# A minibinder against a bacterial IS200-like transposase domain

The starting design is an 89-residue minibinder that lays its first helix across a bacterial transposase IS200-like domain-containing protein. Its first strand runs beside a target strand, and its second helix leans on a target helix.

Target: MSVHSYSRIWIHLIWGTLDQERLLNKTAAARISRYLTEHAQEKGIYMKINHVNADHVHALIDLPTSLSIVELMQLLKGSSSHWINANNIITGKFAWGRGYGAFSVSESNVDQVARYIAHQEEHHRVRTFAEELREFIDRHGLRWKDEESR

Starting design: NEEEEKEEKKEELFYEILELATLLVLFVMDKGKNIKRLSLNMKKDKDGDTMDFDMVVDDDGDDDDEEDNELIEAAIKLLKKMVDEYNSL

Co-folded model of the target and the binder:
């Protein structure tokens, strides 16, 4: 491959399980994390770090020039869901939720984002994303209700 | 000292912005809404570290979930305020 071109496009990826189901215990999460890293490497995608939570995944990747973000996500989500089902990683049928979040990350912030991903809180949550979002807003003193209702 | 306090506050805000953005994206996807536009970019220039945040969620006109839309709007407003604060430090 020629070395006359240079590309560094860091992307922070986020996706969740179908219907917010907390299906991924610590053992399943560790196996899926290892699979994602190994599979990305096989496909020429550098994955600096990932973290698999019970109901969602964070990954930090360097997007290769050969793939669009859509193609990369189809590879990661499609292959992992197939692998999870084929290997009975969880009890029952597994599916990821539709969609993903993708944030560009400047080179100067790669380490900060990697630390965020590495220190994801592993705690017992009985709350939905809606409940957590409400609590976050309330904690910062914002009324999430429409205060302009008269 | 004052410069160290600003740096610590700016770093804390960075992680809180990431957390809120993560929760918002997960919530929006869980509800089946479409994200028309999403960016969160960090820059370093002569004026310091800054962020640029933009998010537009597609309202498909089916508003059986008015509460969900209000929550999304509140979260976007808070995130913009937090980014403004980050940029002021």
């Amino acid at each position: 491959m020629s070395v006359h071109s240079y590309s560094r496009i860091w992307i922070h990826l986020i996706w969740g399980t179908l219907d917010q189901e907390r299906l991924l215990n610590k053992t399943a999460a560790a196996r899926i994390s290892r699979y994602l890293t190994e599979h990305a490497q096989e496909k020429g995608i550098y994955m600096k770090i990932n973290h698999v939570n019970a109901d969602h995944v964070h990954a930090l990747i360097d997007l290769p020039t050969s793939l669009s973000i859509v193609e990369l996500m189809q590879l990661l989500k499609g292959s992992s869901s197939h692998w999870i089902n084929a290997n009975n990683i969880i009890t029952g049928k597994f599916a990821w939720g539709r969609g993903y979040g993708a944030f560009s990350v400047s080179e100067s912030n790669v380490d900060q984002v990697a630390r965020y991903i590495a220190h994801q809180e592993e705690h017992h949550r009985v709350r939905t994303f809606a409940e957590e979002l409400r609590e976050f807003i309330d904690r910062h003193g914002l009324r999430w209700k429409d205060e302009e209702s008269r | 000292n004052e410069e160290e306090e600003k740096e610590e506050k700016k770093e804390e805000l960075f992680y809180e912005i990431l957390e809120l953005a993560t929760l918002l994206v997960l919530f929006v996807m869980d509800k089946g809404k479409n994200i028309k536009r999403l960016s969160l970019n960090m820059k370093k220039d002569k004026d310091g570290d800054t962020m640029d945040f933009d998010m537009v969620v597609d309202d498909d006109g089916d508003d059986d979930d008015e509460e969900d839309n209000e929550l999304i709007e509140a979260a976007i407003k808070l995130l913009k305020k937090m980014v403004d604060e980050y940029n002021s430090l």

All structures and effects on binding here are computed from models, not measured. Target residues carry three-letter names (Phe103), while binder residues are spelled out. Each mutant is compared with the parent sequence, the best design up to that point.

1. Three changes fall in the first helix: threonine 22 to aspartate, leucine 23 to arginine and methionine 29 to aspartate. The threonine touches Ile14 and His58, the leucine Glu132, Leu133 and Phe136, and the methionine Gly99 and Tyr100. The mutant is computed to be favorable and becomes the parent sequence. Aspartate 22 hydrogen-bonds to His12, His58 and Tyr116, arginine 23 forms a salt bridge with Glu132, and aspartate 29 bonds to the Gly99 backbone. Satisfying these polar groups probably helps, though the credit cannot be divided.

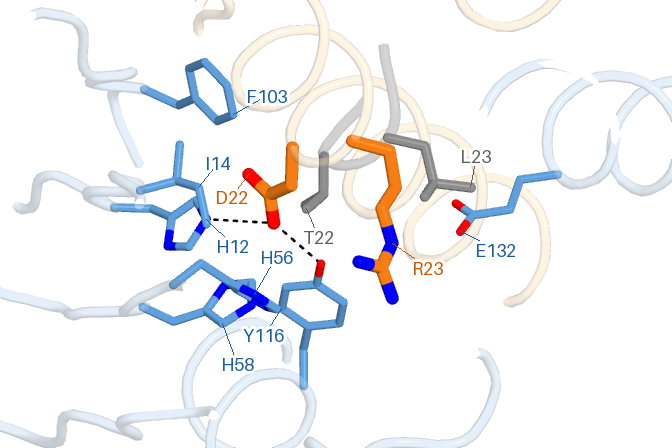
Threonine 22 to aspartate and leucine 23 to arginine near His12, His58, Tyr116 and Glu132, with old side chains gray, new ones orange and target residues blue. Here and below, any dashes link polar atoms that lie close in one sampled model; the text counts only contacts that most of the models share.

2. Glutamate 16 to aspartate shortens a side chain that touches Phe136 and His140 and pairs with Arg139; lysine 44 to glutamate alters a strand residue grazing Ser106 and Ser108. The pair is computed to be favorable and is carried forward. Aspartate 16 trades the salt bridge for a hydrogen bond to His140, and glutamate 44 settles against Ser108. Either fit could account for the gain.

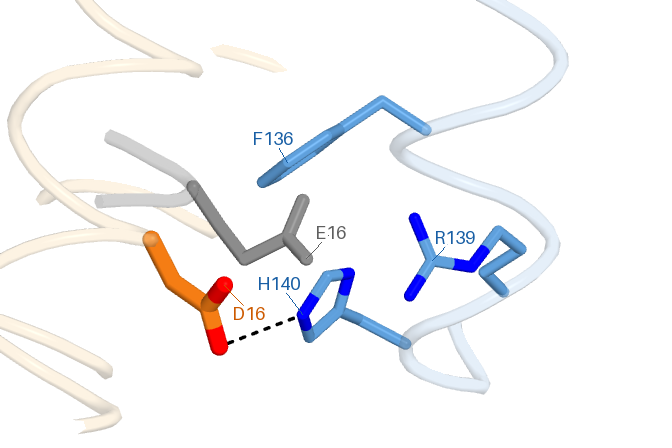
Glutamate 16 to aspartate beside Phe136, Arg139 and His140.

3. Next come leucine 26 to methionine, leucine 40 to threonine and glutamate 44 to phenylalanine. Leucine 26 nestles among Ile14, Trp15, His56 and Phe129, leucine 40 covers Phe103 and pairs with the Ser104 backbone, and the glutamate meets Ser108. The result is computed to be strongly unfavorable. Methionine 26 keeps most of its neighbors, but phenylalanine 44 finds no partner, and methionine 42 loses its backbone bonds to Ser104 and Ser106. Loosened strand pairing is the likely cost.

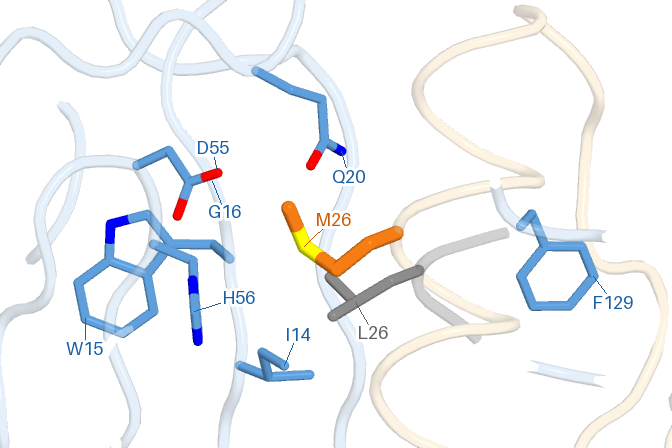
Leucine 26 to methionine among Ile14, Trp15, Gln20 and His56.

4. Aspartate 30 to leucine removes a charge that lies near Asp19 and hydrogen-bonds to Gln20, while leucine 71 to isoleucine reshapes the second helix's contact with Ala130, Leu133 and Arg134. This is computed to be about neutral, so the parent sequence stays. Leucine 30 rests on Asp19 and Gln20, and isoleucine 71 on Phe129 and Ala130. Lost contacts may offset any relief of repulsion.

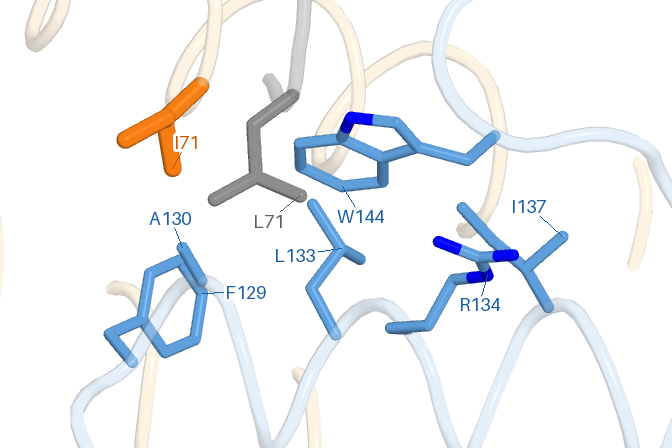
Leucine 71 to isoleucine near Phe129, Ala130 and Leu133.

5. Lysine 43 to serine, at a strand position brushing Ser106 and Asn109, accompanies leucine 71 to methionine, facing Ala130, Leu133 and Arg134. The computed effect is essentially neutral. The serine only skims Ser106, and the methionine exchanges Arg134 for Phe129, suggesting that position 71 accepts several hydrophobic shapes.

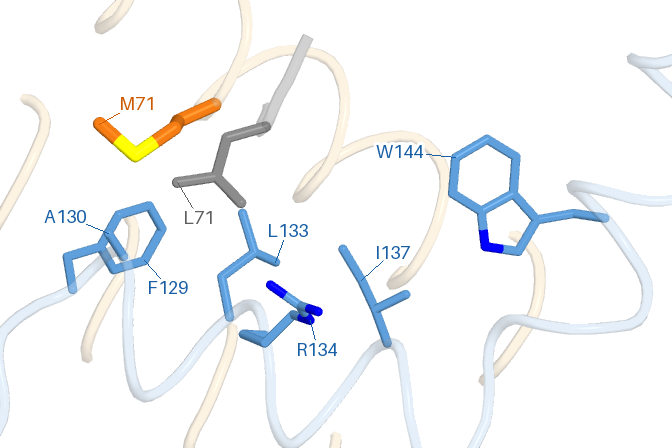
Leucine 71 to methionine near Phe129, Leu133 and Arg134.

6. This mutant combines leucine 40 to glutamine, glutamate 70 to asparagine and alanine 75 to aspartate. The leucine lies on Phe103 and the alanine on Leu133, while the glutamate has no lasting contact. It is computed to be strongly unfavorable. The binder cannot be placed reliably, so there are no new contacts to read, but polar groups at two hydrophobic sites are a plausible cause.

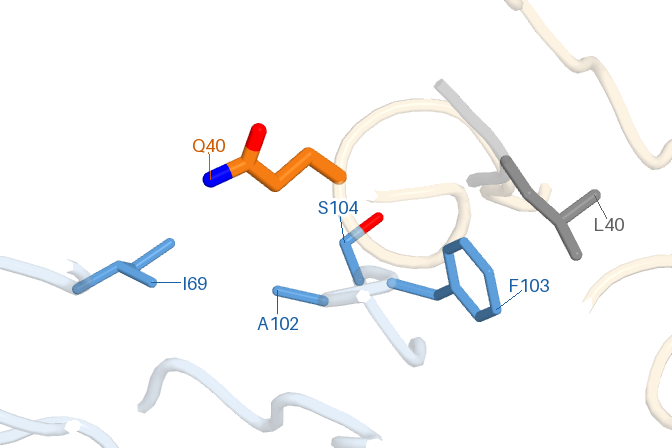
Leucine 40 to glutamine near Phe103 and Ser104, superimposed on the parent's pose.

7. Methionine 42 to isoleucine comes with lysine 81 to glutamate and aspartate 84 to lysine. Only the methionine engages the target, pairing with Ser104 and Ser106 and touching Val105, Asn109 and Val113. Together they are computed to be roughly neutral. Isoleucine gives up Val113 but keeps the backbone bonds, which may matter more. Glutamate 81 reaches Trp144, and lysine 84 stays clear.

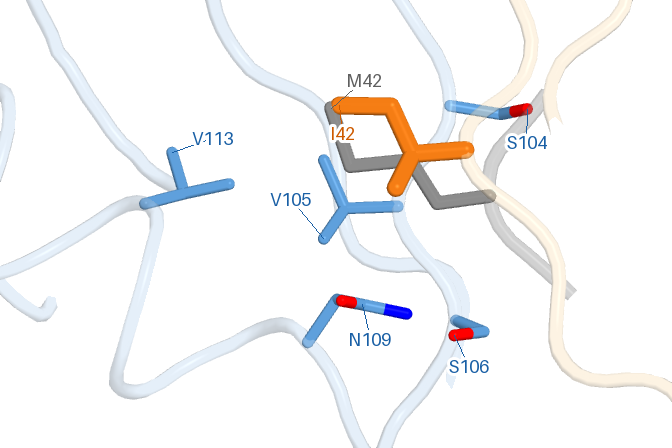
Methionine 42 to isoleucine beside Val105, Asn109 and Val113.

8. Aspartate 22 to glutamate lengthens the partner of His12, His58 and Tyr116. With it come leucine 26 to phenylalanine, by Ile14 and Trp15, and glutamate 44 to glutamine, by Ser108. The combination is computed to be very unfavorable. Glutamate 22 bonds to His56 in place of His12, phenylalanine 26 lacks the Ile14 contact, and valine 25 leaves Phe103, while glutamine 44 still meets Ser108. Two larger side chains on one face may displace the helix.

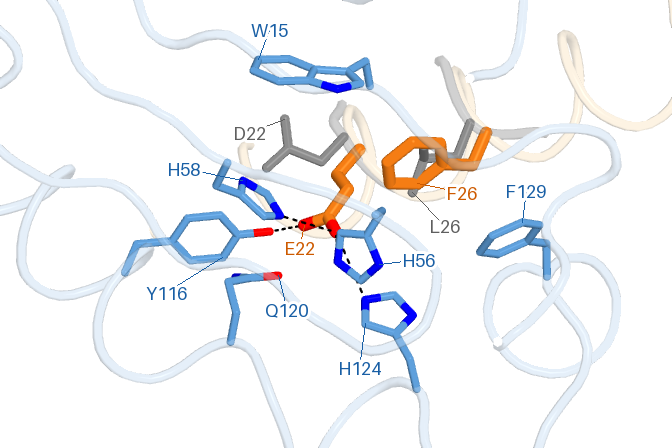
Aspartate 22 to glutamate and leucine 26 to phenylalanine near Trp15, His56, His58 and Tyr116.

9. Aspartate 29 to alanine removes the carboxylate bonded to Gly99, and tyrosine 86 to methionine replaces a ring that just reaches Asn109. This is computed to be unfavorable by a wide margin. Alanine still touches Gly99 without the hydrogen bond, a probable cost, and methionine 86 sits free of the target. Methionine 42 also loses its backbone pairing, which the local contacts do not explain.

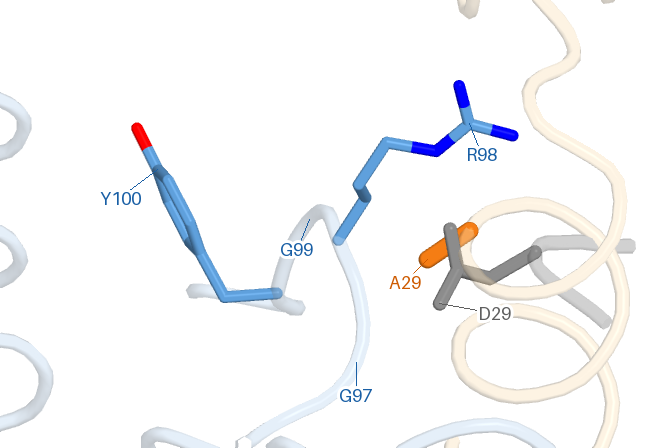
Aspartate 29 to alanine beside Gly99 and Tyr100.

10. Phenylalanine 27 to leucine, against Phe129, Ala130 and Leu133, is paired with leucine 40 to glutamine, against Phe103 and Ser104. The outcome is computed to be strongly unfavorable. Leucine 27 retains only Phe129, glutamine 40 leaves Phe103, and backbone pairing fails at positions 40 and 42. With mutants 3 and 6, this suggests that a hydrophobic residue at 40 anchors the strand, though none of them changes it alone.

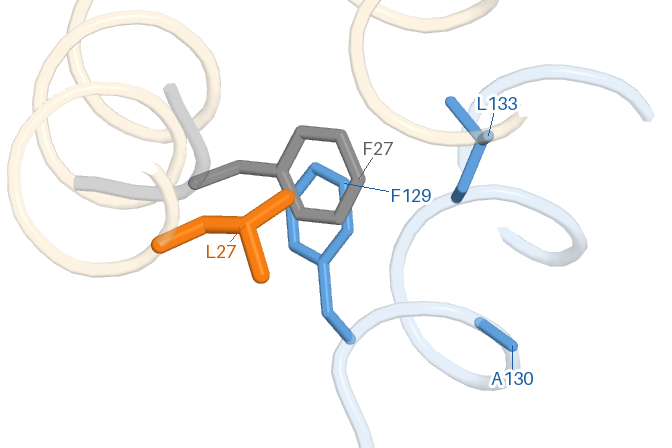
Phenylalanine 27 to leucine beside Phe129, Ala130 and Leu133.

11. The changes are glutamate 11 to aspartate, lysine 43 to isoleucine and glutamate 44 to leucine. Glutamate 11 grazes Gln112, the lysine grazes Ser106 and Asn109, and glutamate 44 rests on Ser108. The set is computed to be unfavorable. Aspartate 11 gains a hydrogen bond to Gln112, but both new strand residues hardly reach the serines. That polar edge probably offers hydrophobic groups little.

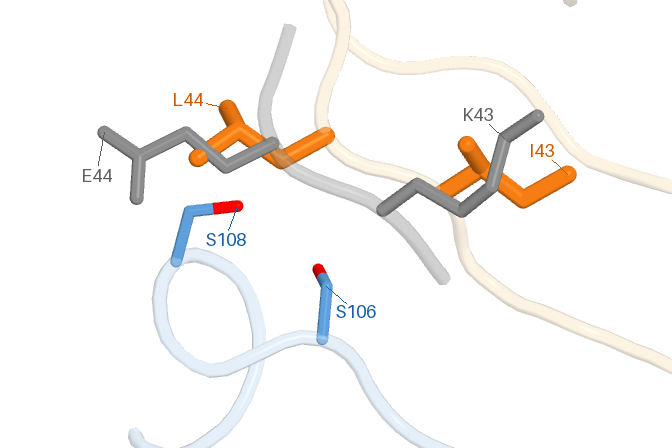
Lysine 43 to isoleucine and glutamate 44 to leucine near Ser106 and Ser108.

12. Leucine 26 to proline, amid Ile14, Trp15, His56 and Phe129, joins glutamate 67 to proline, which has no stable contact. The mutant is computed to be highly unfavorable. Proline 26 touches only Gln20, proline 67 nothing, and aspartates 22 and 29 lose their bonds to His12 and Gly99, respectively. Lacking an amide hydrogen, proline probably distorts one or both helices.

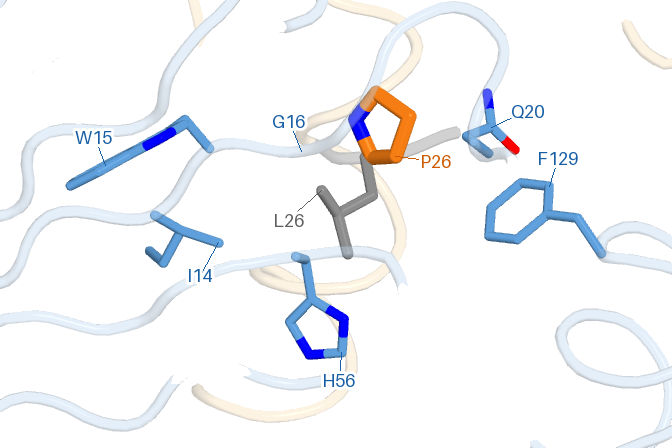
Leucine 26 to proline among Ile14, Trp15, Gln20 and His56.

13. Aspartate 22 to glutamate returns at the His12, His58 and Tyr116 site, now with arginine 23 to tyrosine, at Glu132 and Phe136. The pair is computed to be unfavorable. Tyrosine spreads onto His124, Phe129 and Leu133 but forfeits the salt bridge, and glutamate again swaps His12 for His56. Broader packing apparently cannot replace well-placed polar bonds.

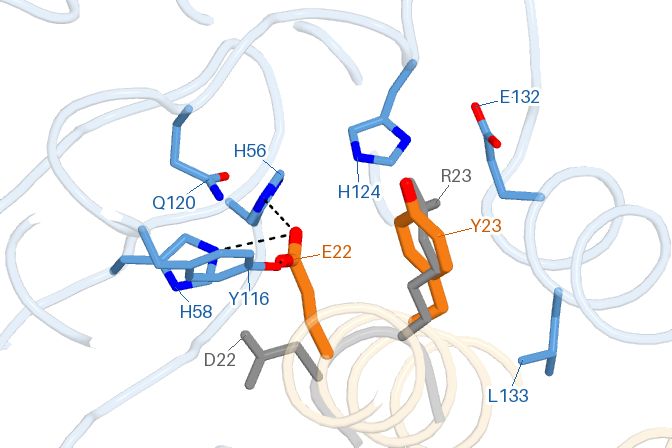
Aspartate 22 to glutamate and arginine 23 to tyrosine near His56, His58, Tyr116 and Glu132.

14. Glutamate 19 to serine and aspartate 30 to alanine remove two acids, the first on Phe136, the second bonded to Gln20 and close to Asp19. This is computed to be favorable, and both changes enter the parent sequence. Serine keeps Phe136, and alanine touches Asp19 and Gln20. Less repulsion may help, but mutant 4 also removed that charge without gain, so alanine's size or the serine may matter too.

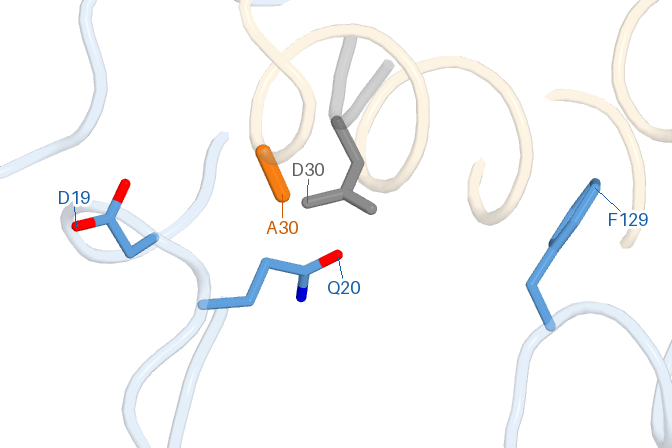
Aspartate 30 to alanine beside Asp19, Gln20 and Phe129.

15. In the second helix, alanine 74 to isoleucine enlarges a residue skimming Leu133, and lysine 81 to glutamate reverses a charge with no regular partner. The result is computed to be about neutral. Isoleucine meets Leu133 and Trp144, and glutamate hydrogen-bonds to Trp144. Leucine 18 meanwhile slips off Phe103, perhaps cancelling the benefit.

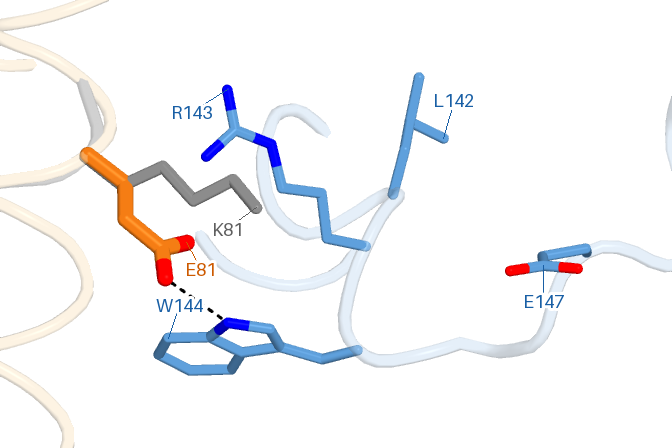
Lysine 81 to glutamate near Arg143 and Trp144.

16. Phenylalanine 27 to leucine, at a site now touching only Phe129, is combined with methionine 42 to phenylalanine, on the paired strand by Val105, Asn109 and Val113. The mutant is computed to be strongly unfavorable. Leucine keeps Phe129, but phenylalanine 42 misses Val113, and positions 40 and 42 both lose their backbone pairing. The ring may be too bulky for the strands to meet.

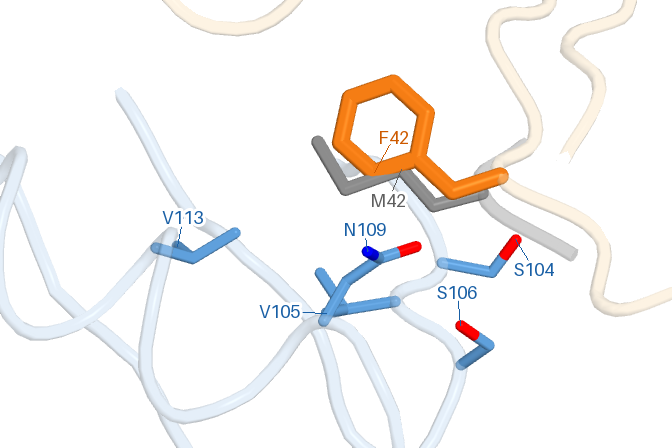
Methionine 42 to phenylalanine beside Ser104, Val105 and Ser106.

17. Asparagine 34 to proline, in a loop clear of the target, comes with methionine 42 to isoleucine, by Val105 and Val113, and leucine 71 to glutamate, on Phe129 and Ala130. These are computed to be unfavorable. Proline stays clear and the strand stays paired, but isoleucine loses Val113, glutamate loses Ala130, and leucine 18 leaves His12, Phe103 and Val113. Since mutant 7 tolerates the isoleucine, the proline or the charge on a hydrophobic patch seems the likelier cause.

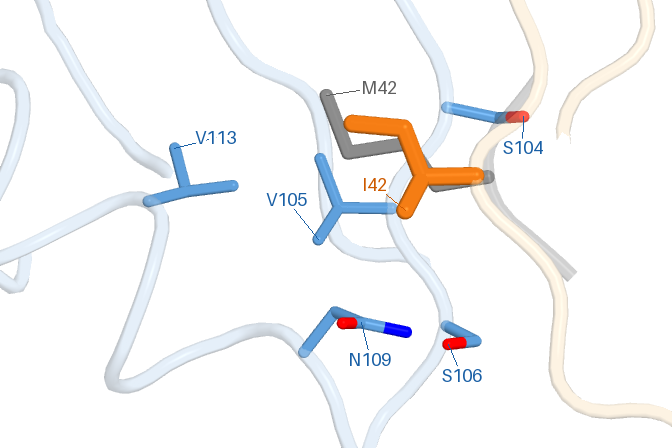
Methionine 42 to isoleucine near Ser104, Ser106 and Val113.

The best design is mutant 14, computed to be far more favorable than the start, with a confidently predicted interface. It carries aspartate 16, serine 19, aspartate 22, arginine 23, aspartate 29, alanine 30 and glutamate 44.

Final design: NEEEEKEEKKEELFYDILSLADRLVLFVDAKGKNIKRLSLNMKEDKDGDTMDFDMVVDDDGDDDDEEDNELIEAAIKLLKKMVDEYNSL

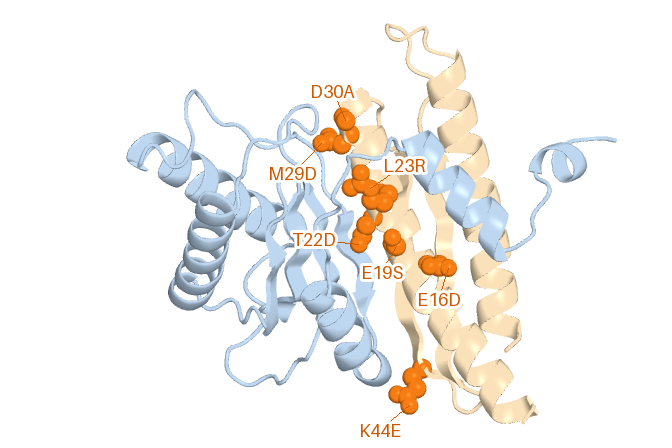
The final complex, with the target pale blue, the binder pale orange and side chains that differ from the start as orange spheres.

Because every mutant combines changes, the preferences at single positions are inferences. The predictions favor a first helix with precisely placed polar groups: aspartate 22 for His12, His58 and Tyr116, arginine 23 for Glu132, aspartate 29 for the Gly99 backbone and aspartate 16 for Arg139 and His140. Around them they favor leucine 26 and phenylalanine 27 for packing, and small uncharged residues at 19 and 30.

On the strand, they favor intact backbone pairing with Ser104 and Ser106, supported by leucine 40, methionine or possibly isoleucine at 42, and glutamate at 44. The second helix fares best with nonpolar residues at 71 and 75. The predictions argue against helical prolines, added bulk at 22, 26 or 42, polar residues at 40 and hydrophobic ones at 44.